User: The target is GbsR, a MarR-family DNA-binding transcriptional regulator from Actinomycetes, and the binder is an antibody Fv.

Target: MDEQLLDWVERVSAFLTEQYGQPPIAGRILGWLMICDPPEQSAAQIAGAIAASRASLTSNMRLLVGAGLVSKRTRRGERTTYFRMEDDAWERVIRARIASLASFRQLTKAGLDLAGRADPARLRDADRAFAWMAEVFEQAKGPGDA

Starting design: VH: QVQLQESGPGLVKPSETLSLTCTVSGFSVELFPLHWVRQAPGKGLEWLGVISAMFGSYYNTPFTSRLTISVDTSKNQFSLKLSSVTAADTAVYYCARVNFGIFDHWGQGTLVTVSS VL: EIVLTQSPDFQSVTPKEKVTITCRASQSIGKFLHWYQQKPDQSPKLLIKHASTRESGIPSRFSGSGSGTDFTLTINSLEAEDAATYYCQQYDSYPYTFGQGTKLEIK

The predicted pose of the binder on its target:
């Protein structure tokens, strides 16, 4: 793998570790599948590209497939399974993050109810910010829908 | 301010289901991967599994048929169920949060004894 | 799964001595390894993150080094409060795994 390409894949991996707490191998798999040619890869090709053991790859690929970020299939007449990044993988990652952050609004609204007539501006400002984020996202069309 | 606290029965009969709840404060259970780790008396740490909003659950291989980790967002809690327990499942059970790839906060742990 | 093997399992140590604990991984994990300290009846406490970065609040006598498959935790000039069990943990891939632990006692 090109040294610059490997560095880029490692930066994608760092993003998933930092933002989603996932093991770096999951990010390496996803980063490689974003840029690889051909876009469908066998487990052996992916393991070789990211310097992972087949066992570690298999275990952590299950996470990505279960999350709907990677699809697997067996080509007709072949016994080898191939993996490919879903077209909407990053949209799904972004939507999940926004949904998690938007759920915080249930906590800010409960806090406003508890505060009653004190109605602190700090808490109201927080609730307004998360409401704005949810509205912007709800009104936005995804890259695949546009 | 960030706290995790395990709760549940301290004694479970063989073949029954061990059920624990981790109550979380100071953060939303939806924002971080949430893990269970256990430690049998006098033994080392054993990772059980994880749940996260985006990536779902992943269970350590010995537990894939017996372990369920779930989240109750309305109560800001996550839970562990381990079915068909034996004496080998006697341990201190910890819930923990991962942030930036690090177990940055642990519960105090709760001892569960499996005994007839 | 990635097996982590620590050495030694147990060591009785005189205060002020240097202590070295090793952790060997069954495959390369880069620098994706943490070190934890656990005292009796307590949850584990992070000491060293990412093989060599000391966590905030950890005394400078603790240091970590290594990459790939061979990692070392060093305690320079052991203090009595350092009597505990020490664990390495890899976070490169699921399942997360821990070393079997190294128990340090004070002579």
């Amino acid at each position: 793998m090109d040294e610059q390409l490997l560095d880029w894949v490692e930066r994608v991996s760092a993003f998933l570790t930092e933002q989603y707490g996932q093991p770096p191998i999951a990010g390496r798999i996803l980063g490689w599948l974003m840029i690889c040619d051909p876009p469908e890869q066998s487990a052996a090709q992916i393991a070789g590209a990211i310097a992972a053991s087949r066992a570690s790859l298999t275990s952590n690929m299950r996470l990505l497939v279960g999350a709907g970020l990677v699809s697997k299939r067996t080509r007709r007449g072949e016994r080898t399974t191939y993996f490919r990044m879903e077209d909407d993988a990053w949209e799904r990652v972004i939507r999940a993050r926004i949904a998690s952050l938007a759920s915080f609004r249930q906590l800010t609204k409960a806090g406003l109810d508890l505060a009653g007539r004190a109605d602190p501006a700090r808490l109201r400002d927080a609730d307004r910010a998360f409401a704005w984020m949810a509205e912007v996202f709800e009104q936005a069309k995804g890259p695949g829908d546009a | 301010q960030v706290q995790l606290q395990e709760s549940g029965p301290g004694l479970v009969k063989p073949s029954e289901t061990l059920s624990l709840t981790c109550t979380v404060s100071g953060f939303s259970v939806e924002l971080f991967p949430l893990h269970w780790v256990r430690q049998a008396p006098g033994k080392g740490l054993e990772w059980l599994g994880v749940i996260s909003a985006m990536f779902g659950s992943y269970y350590n291989t010995p537990f894939t048929s017996r372990l369920t980790i779930s989240v109750d967002t309305s109560k800001n809690q996550f839970s562990l169920k381990l079915s068909s327990v034996t004496a080998a499942d006697t341990a201190v059970y910890y819930c923990a949060r991962v942030n930036f790839g690090i177990f940055d906060h642990w519960g105090q742990g709760t001892l569960v004894t499996v005994s007839s | 799964e990635i097996v982590l093997t620590q050495s030694p399992d147990f060591q009785s140590v005189t205060p002020k001595e240097k202590v070295t604990i090793t952790c060997r991984a069954s495959q390369s994990i880069g620098k994706f390894l943490h070190w934890y300290q656990q005292k009796p009846d307590q949850s584990p406490k992070l000491l060293i993150k990412h093989a060599s970065t000391r966590e905030s609040g950890i005394p400078s006598r603790f240091s970590g080094s290594g990459s790939g498959t061979d990692f070392t935790l060093t305690i320079n000039s052991l203090e009595a409060e350092d009597a505990a069990t020490y664990y390495c943990q890899q976070y490169d891939s699921y399942p997360y795994t821990f070393g079997q632990g190294t128990k340090l006692e004070i002579k």

How does this design sit on the target?

Model: All structures and binding changes here come from computer prediction, not laboratory measurement. Numbering is sequential along each chain, without an antibody scheme.

In CDR-H2, heavy Met54 and Phe55 lie against a largely hydrophobic target patch including Tyr20, Leu63, Leu69 and Val93. CDR-H1 meets the target around Gly21 and Ser100, and CDR-H3 reaches its Glu18. CDR-L3 covers target Pro23, Ile25 and Arg28, with CDR-L1 alongside. Each design is compared with the parent sequence, meaning the best so far.

User: What is your verdict on heavy Ser28Asp: a help, a hindrance, or neither?

Model: A large hindrance to predicted binding. Heavy Ser28 only grazes target Ser103, and with aspartate the antibody cannot be placed reliably. So faint a contact does not explain the loss.

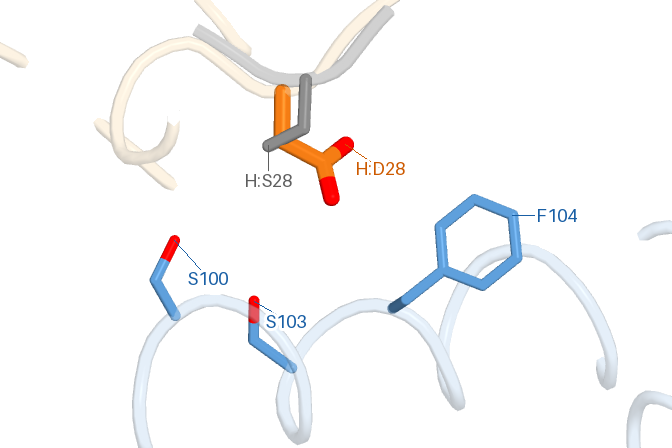
Heavy Ser28Asp, with the old side chain gray, the new one orange, and target Ser100, Ser103 and Phe104 blue. Here and below, any dashes link polar atoms that lie close in one sampled model; the text counts only contacts that most of the models share.

User: Does binding survive light Ser93Lys intact?

Model: No, it is predicted to weaken sharply. Light Ser93 rests against target Ile25, while the lysine design has no dependable pose. A long, charged side chain may not fit where serine does.

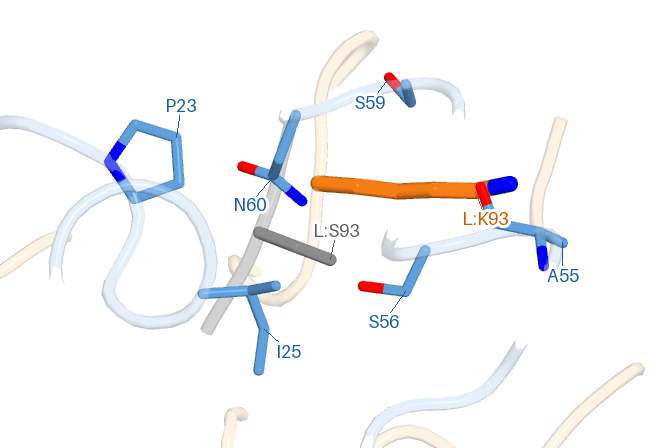
Light Ser93Lys with target Ile25, Ser56 and Asn60.

User: Should heavy Tyr58Asp be avoided?

Model: Yes, modelled binding drops steeply. Heavy Tyr58 lies against target Ser59 and Arg62 and hydrogen-bonds to the arginine. Aspartate could in principle pair with that charge, yet no convincing complex emerges. Perhaps it is too short and polar for this surface.

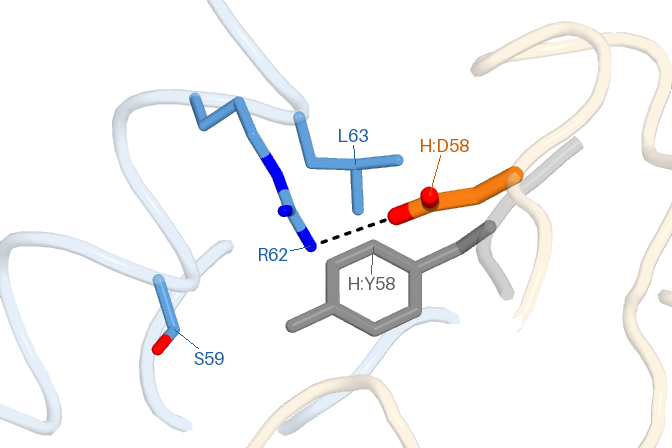
Heavy Tyr58Asp with target Ser59, Arg62 and Leu63.

User: Is heavy Tyr58Leu a help, a hindrance, or neither?

Model: A help, by the prediction. Leucine gives up the tyrosine's contacts and settles against target Leu63. Elsewhere, heavy Phe55 gains contact with target Leu16, and heavy Val98 with target Gly21. Taken with the aspartate result, this suggests that hydrophobic fit matters more here than a polar bond to target Arg62. The edit joins the parent sequence.

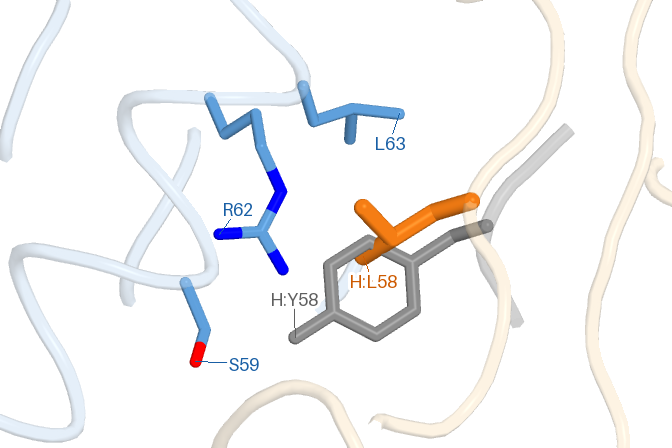
Heavy Tyr58Leu with target Ser59, Arg62 and Leu63.

User: Does binding hold up under heavy Pro33Trp?

Model: No, it is computed to be far weaker. Heavy Pro33 sits against target Tyr20 and Gly21, and tryptophan leaves the pose uncertain. Glycine lets a partner come close to the backbone, so there is probably little room for a bulky indole.

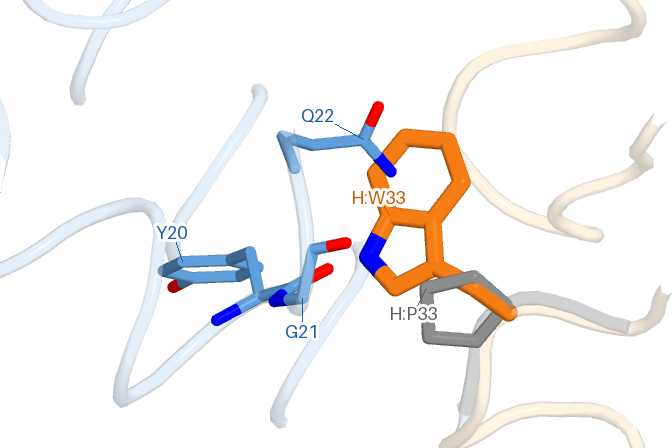
Heavy Pro33Trp laid onto the parent sequence's pose, with target Tyr20, Gly21 and Gln22.

User: Should light Tyr94Phe be avoided?

Model: Yes, expected binding falls greatly. In the parent sequence, light Tyr94 touches target Pro23 and Leu63, hydrogen-bonds to target Gln22 and has a backbone hydrogen bond with target Asn60. Phenylalanine yields no trustworthy placement. It lacks only the hydroxyl, so the bond to Gln22 is the likely reason.

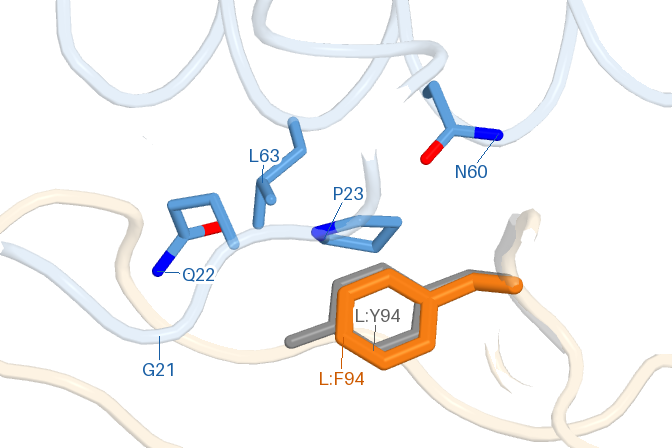
Light Tyr94Phe with target Gln22, Pro23, Asn60 and Leu63.

User: What about heavy Glu30Asp: help, hindrance, or neither?

Model: Neither, really, in the prediction. The shorter acid keeps the packing and backbone hydrogen bond with target Ser100 but loses the hydrogen bond to target Ser103, which therefore seems to count for little. The parent sequence keeps glutamate.

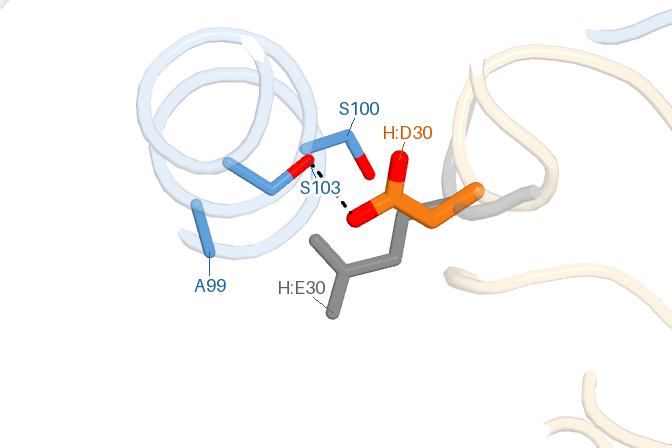
Heavy Glu30Asp with target Ala99, Ser100 and Ser103.

User: Does binding survive heavy Val98Thr intact?

Model: No, predicted binding weakens. Heavy Val98 touches target Gly21, whereas threonine makes no consistent contact. Heavy Pro33 also loses target Tyr20, and heavy Phe55 loses target Leu16. Threonine has nearly valine's shape, so trading a methyl for a hydroxyl probably unsettles the surrounding packing.

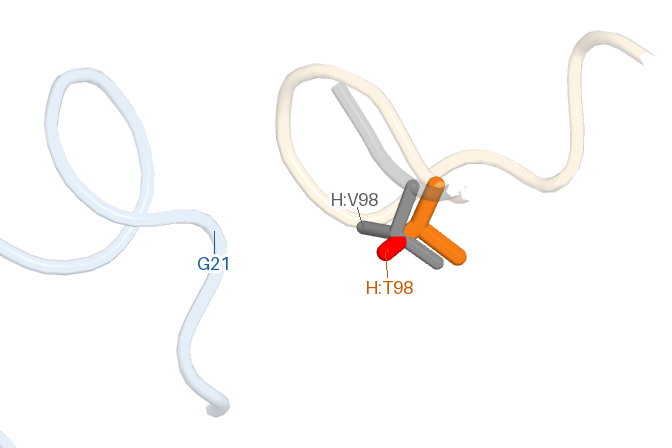
Heavy Val98Thr with target Gly21.

User: Is light Asp92Tyr one to avoid?

Model: Not necessarily; it is modelled as about neutral. The salt bridge to target Arg28 becomes a hydrogen bond, and the ring lies across target Pro24, Ile25 and Arg28. The backbone-to-backbone bond with Ile25 persists. Light Ser93 gains a hydrogen bond to target Asn60, while heavy Phe55 loses target Leu16. These changes appear to cancel, and aspartate stays.

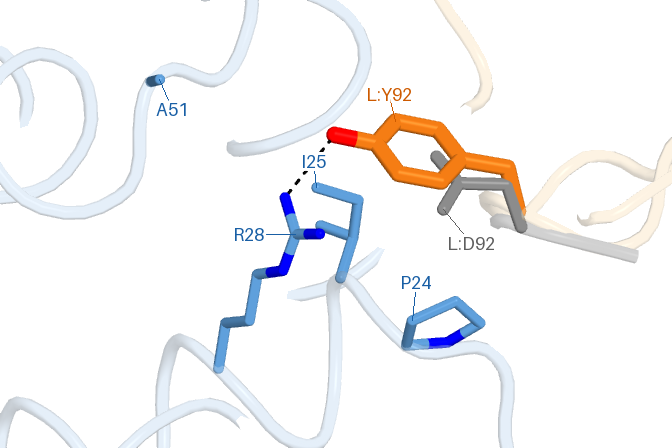
Light Asp92Tyr with target Pro24, Ile25 and Arg28.

User: Does heavy Glu30Ser help, hinder, or do neither?

Model: Neither; computed binding is about the same. Like aspartate, serine keeps both contacts with target Ser100 and drops the bond to target Ser103. The negative charge thus looks dispensable too. The edit is not carried forward.

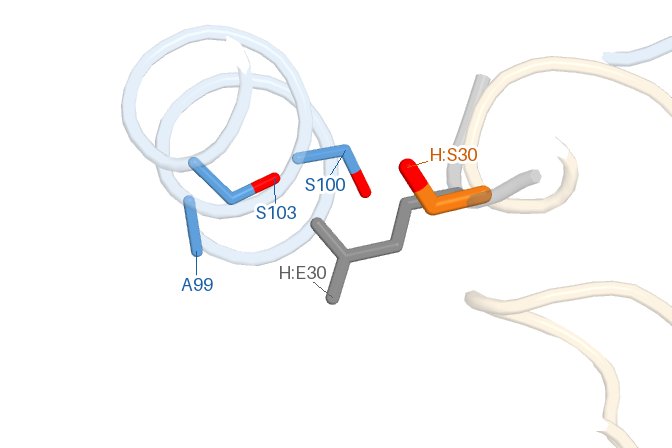
Heavy Glu30Ser with target Ala99, Ser100 and Ser103.

User: Does binding come through heavy Ser52Thr intact?

Model: No, a large loss is predicted. Heavy Ser52 just brushes target Gln22, and the threonine design finds no reliable pose. The extra methyl might crowd the interface or distort CDR-H2, but the contacts alone do not account for it.

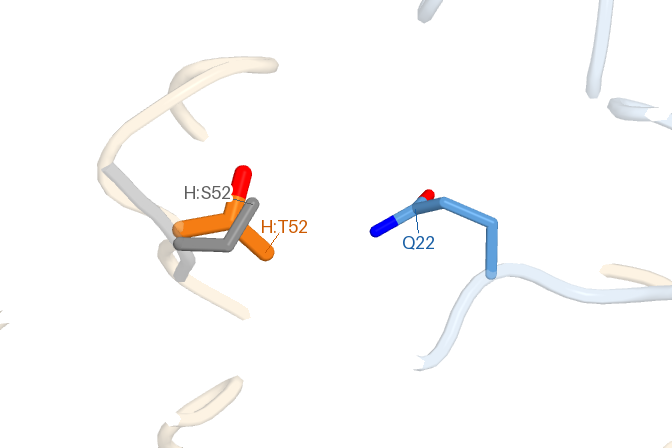
Heavy Ser52Thr with target Gln22.

User: Should heavy Phe100Lys be avoided?

Model: No, it boosts predicted binding. Heavy Phe100 leans on target Glu18 without answering its charge. Lysine keeps that contact and adds a salt bridge, the likely source of the gain. It joins heavy Leu58 in the parent sequence.

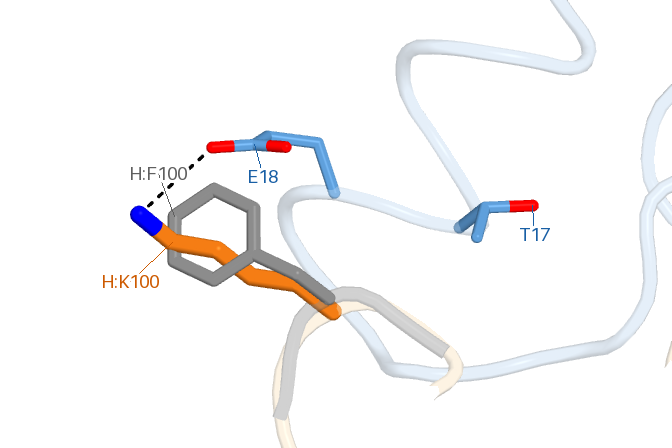
Heavy Phe100Lys with target Thr17 and Glu18.

User: What is your verdict on heavy Met54Leu?

Model: Neither help nor hindrance, as modelled. Both side chains touch target Val93 and Ala96, but leucine exchanges target Leu69 for Tyr20. Heavy Leu58 also loses contact with target Leu63. One hydrophobic arrangement seems about as good as the other, and the parent sequence is unchanged.

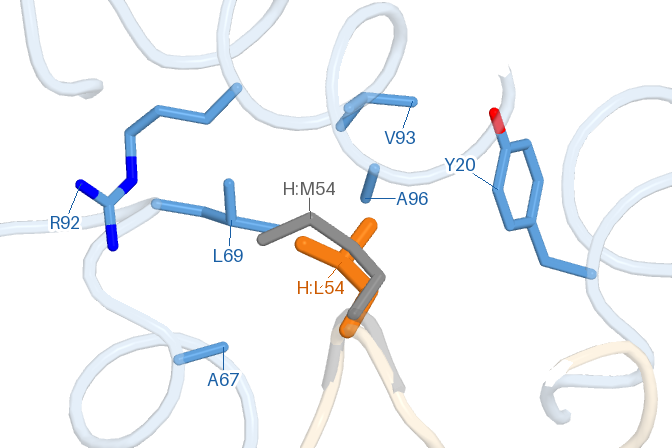
Heavy Met54Leu with target Tyr20, Leu69, Val93 and Ala96.

User: Does binding survive heavy Met54Glu intact?

Model: Yes, and it is predicted to improve. Glutamate touches target Tyr20, Val93 and Ala96, as leucine does, but also forms a salt bridge with target Arg97. Since leucine is neutral in effect, the charge pair probably makes the difference. Two new hydrogen bonds may contribute: a backbone bond between heavy Tyr59 and target Arg62, and one between light Ser93 and target Asn60. The edit enters the parent sequence.

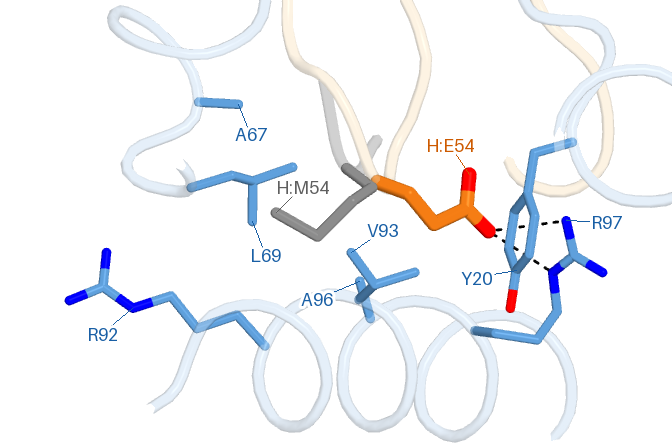
Heavy Met54Glu with target Tyr20, Val93, Ala96 and Arg97.

User: Should light Phe32Trp be avoided?

Model: Not necessarily; expected binding hardly changes. Either ring rests on target Pro24, and the larger one picks up no new partner. Phenylalanine stays.

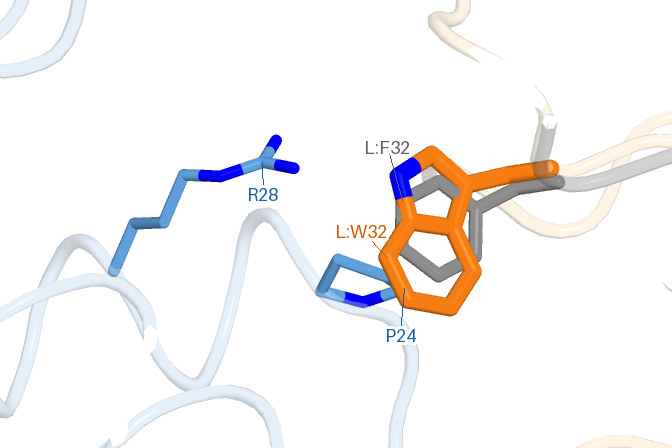
Light Phe32Trp with target Pro24 and Arg28.

User: Which design ranks best overall?

Model: The one with heavy Met54Glu/Tyr58Leu/Phe100Lys. Its predicted binding is far better than the starting design's, and its interface is modelled with confidence.

Best design: VH: QVQLQESGPGLVKPSETLSLTCTVSGFSVELFPLHWVRQAPGKGLEWLGVISAEFGSLYNTPFTSRLTISVDTSKNQFSLKLSSVTAADTAVYYCARVNKGIFDHWGQGTLVTVSS VL: EIVLTQSPDFQSVTPKEKVTITCRASQSIGKFLHWYQQKPDQSPKLLIKHASTRESGIPSRFSGSGSGTDFTLTINSLEAEDAATYYCQQYDSYPYTFGQGTKLEIK

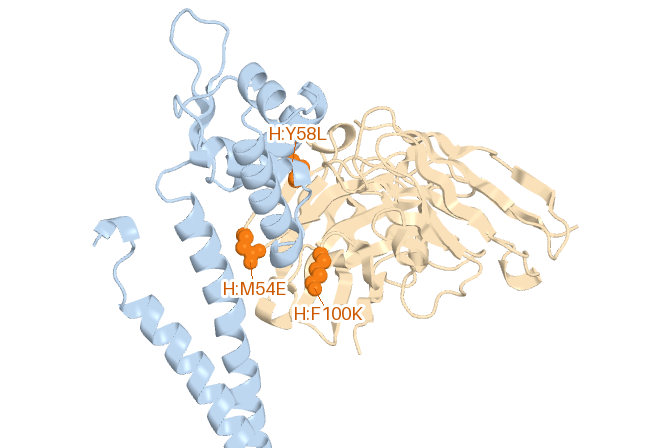
The whole final complex, with the target pale blue, the antibody pale orange, and heavy Met54Glu/Tyr58Leu/Phe100Lys as orange spheres.

User: What does this target want from a binder?

Model: The predictions favor a closely fitted, nonpolar core. Heavy Phe55 spreads over target Tyr20 and several leucines, leucine at heavy 58 meets target Leu63, and compact heavy Pro33 and Val98 sit against target Gly21. Beside them, light 94 does better as tyrosine, with its hydrogen bond to target Gln22.

They also favor long side chains that pack while meeting an opposite charge: glutamate at heavy 54 for target Arg97, and lysine at heavy 100 for target Glu18. The latter salt bridge is less certain, since only the packing appears in the final complex. Heavy 30, light 32 and light 92 tolerate the alternatives tried, without clear gain.

The predictions argue against added bulk at heavy 33 or 52, lysine at light 93, aspartate at heavy 28 or 58, threonine at heavy 98, and removing the hydroxyl from light Tyr94.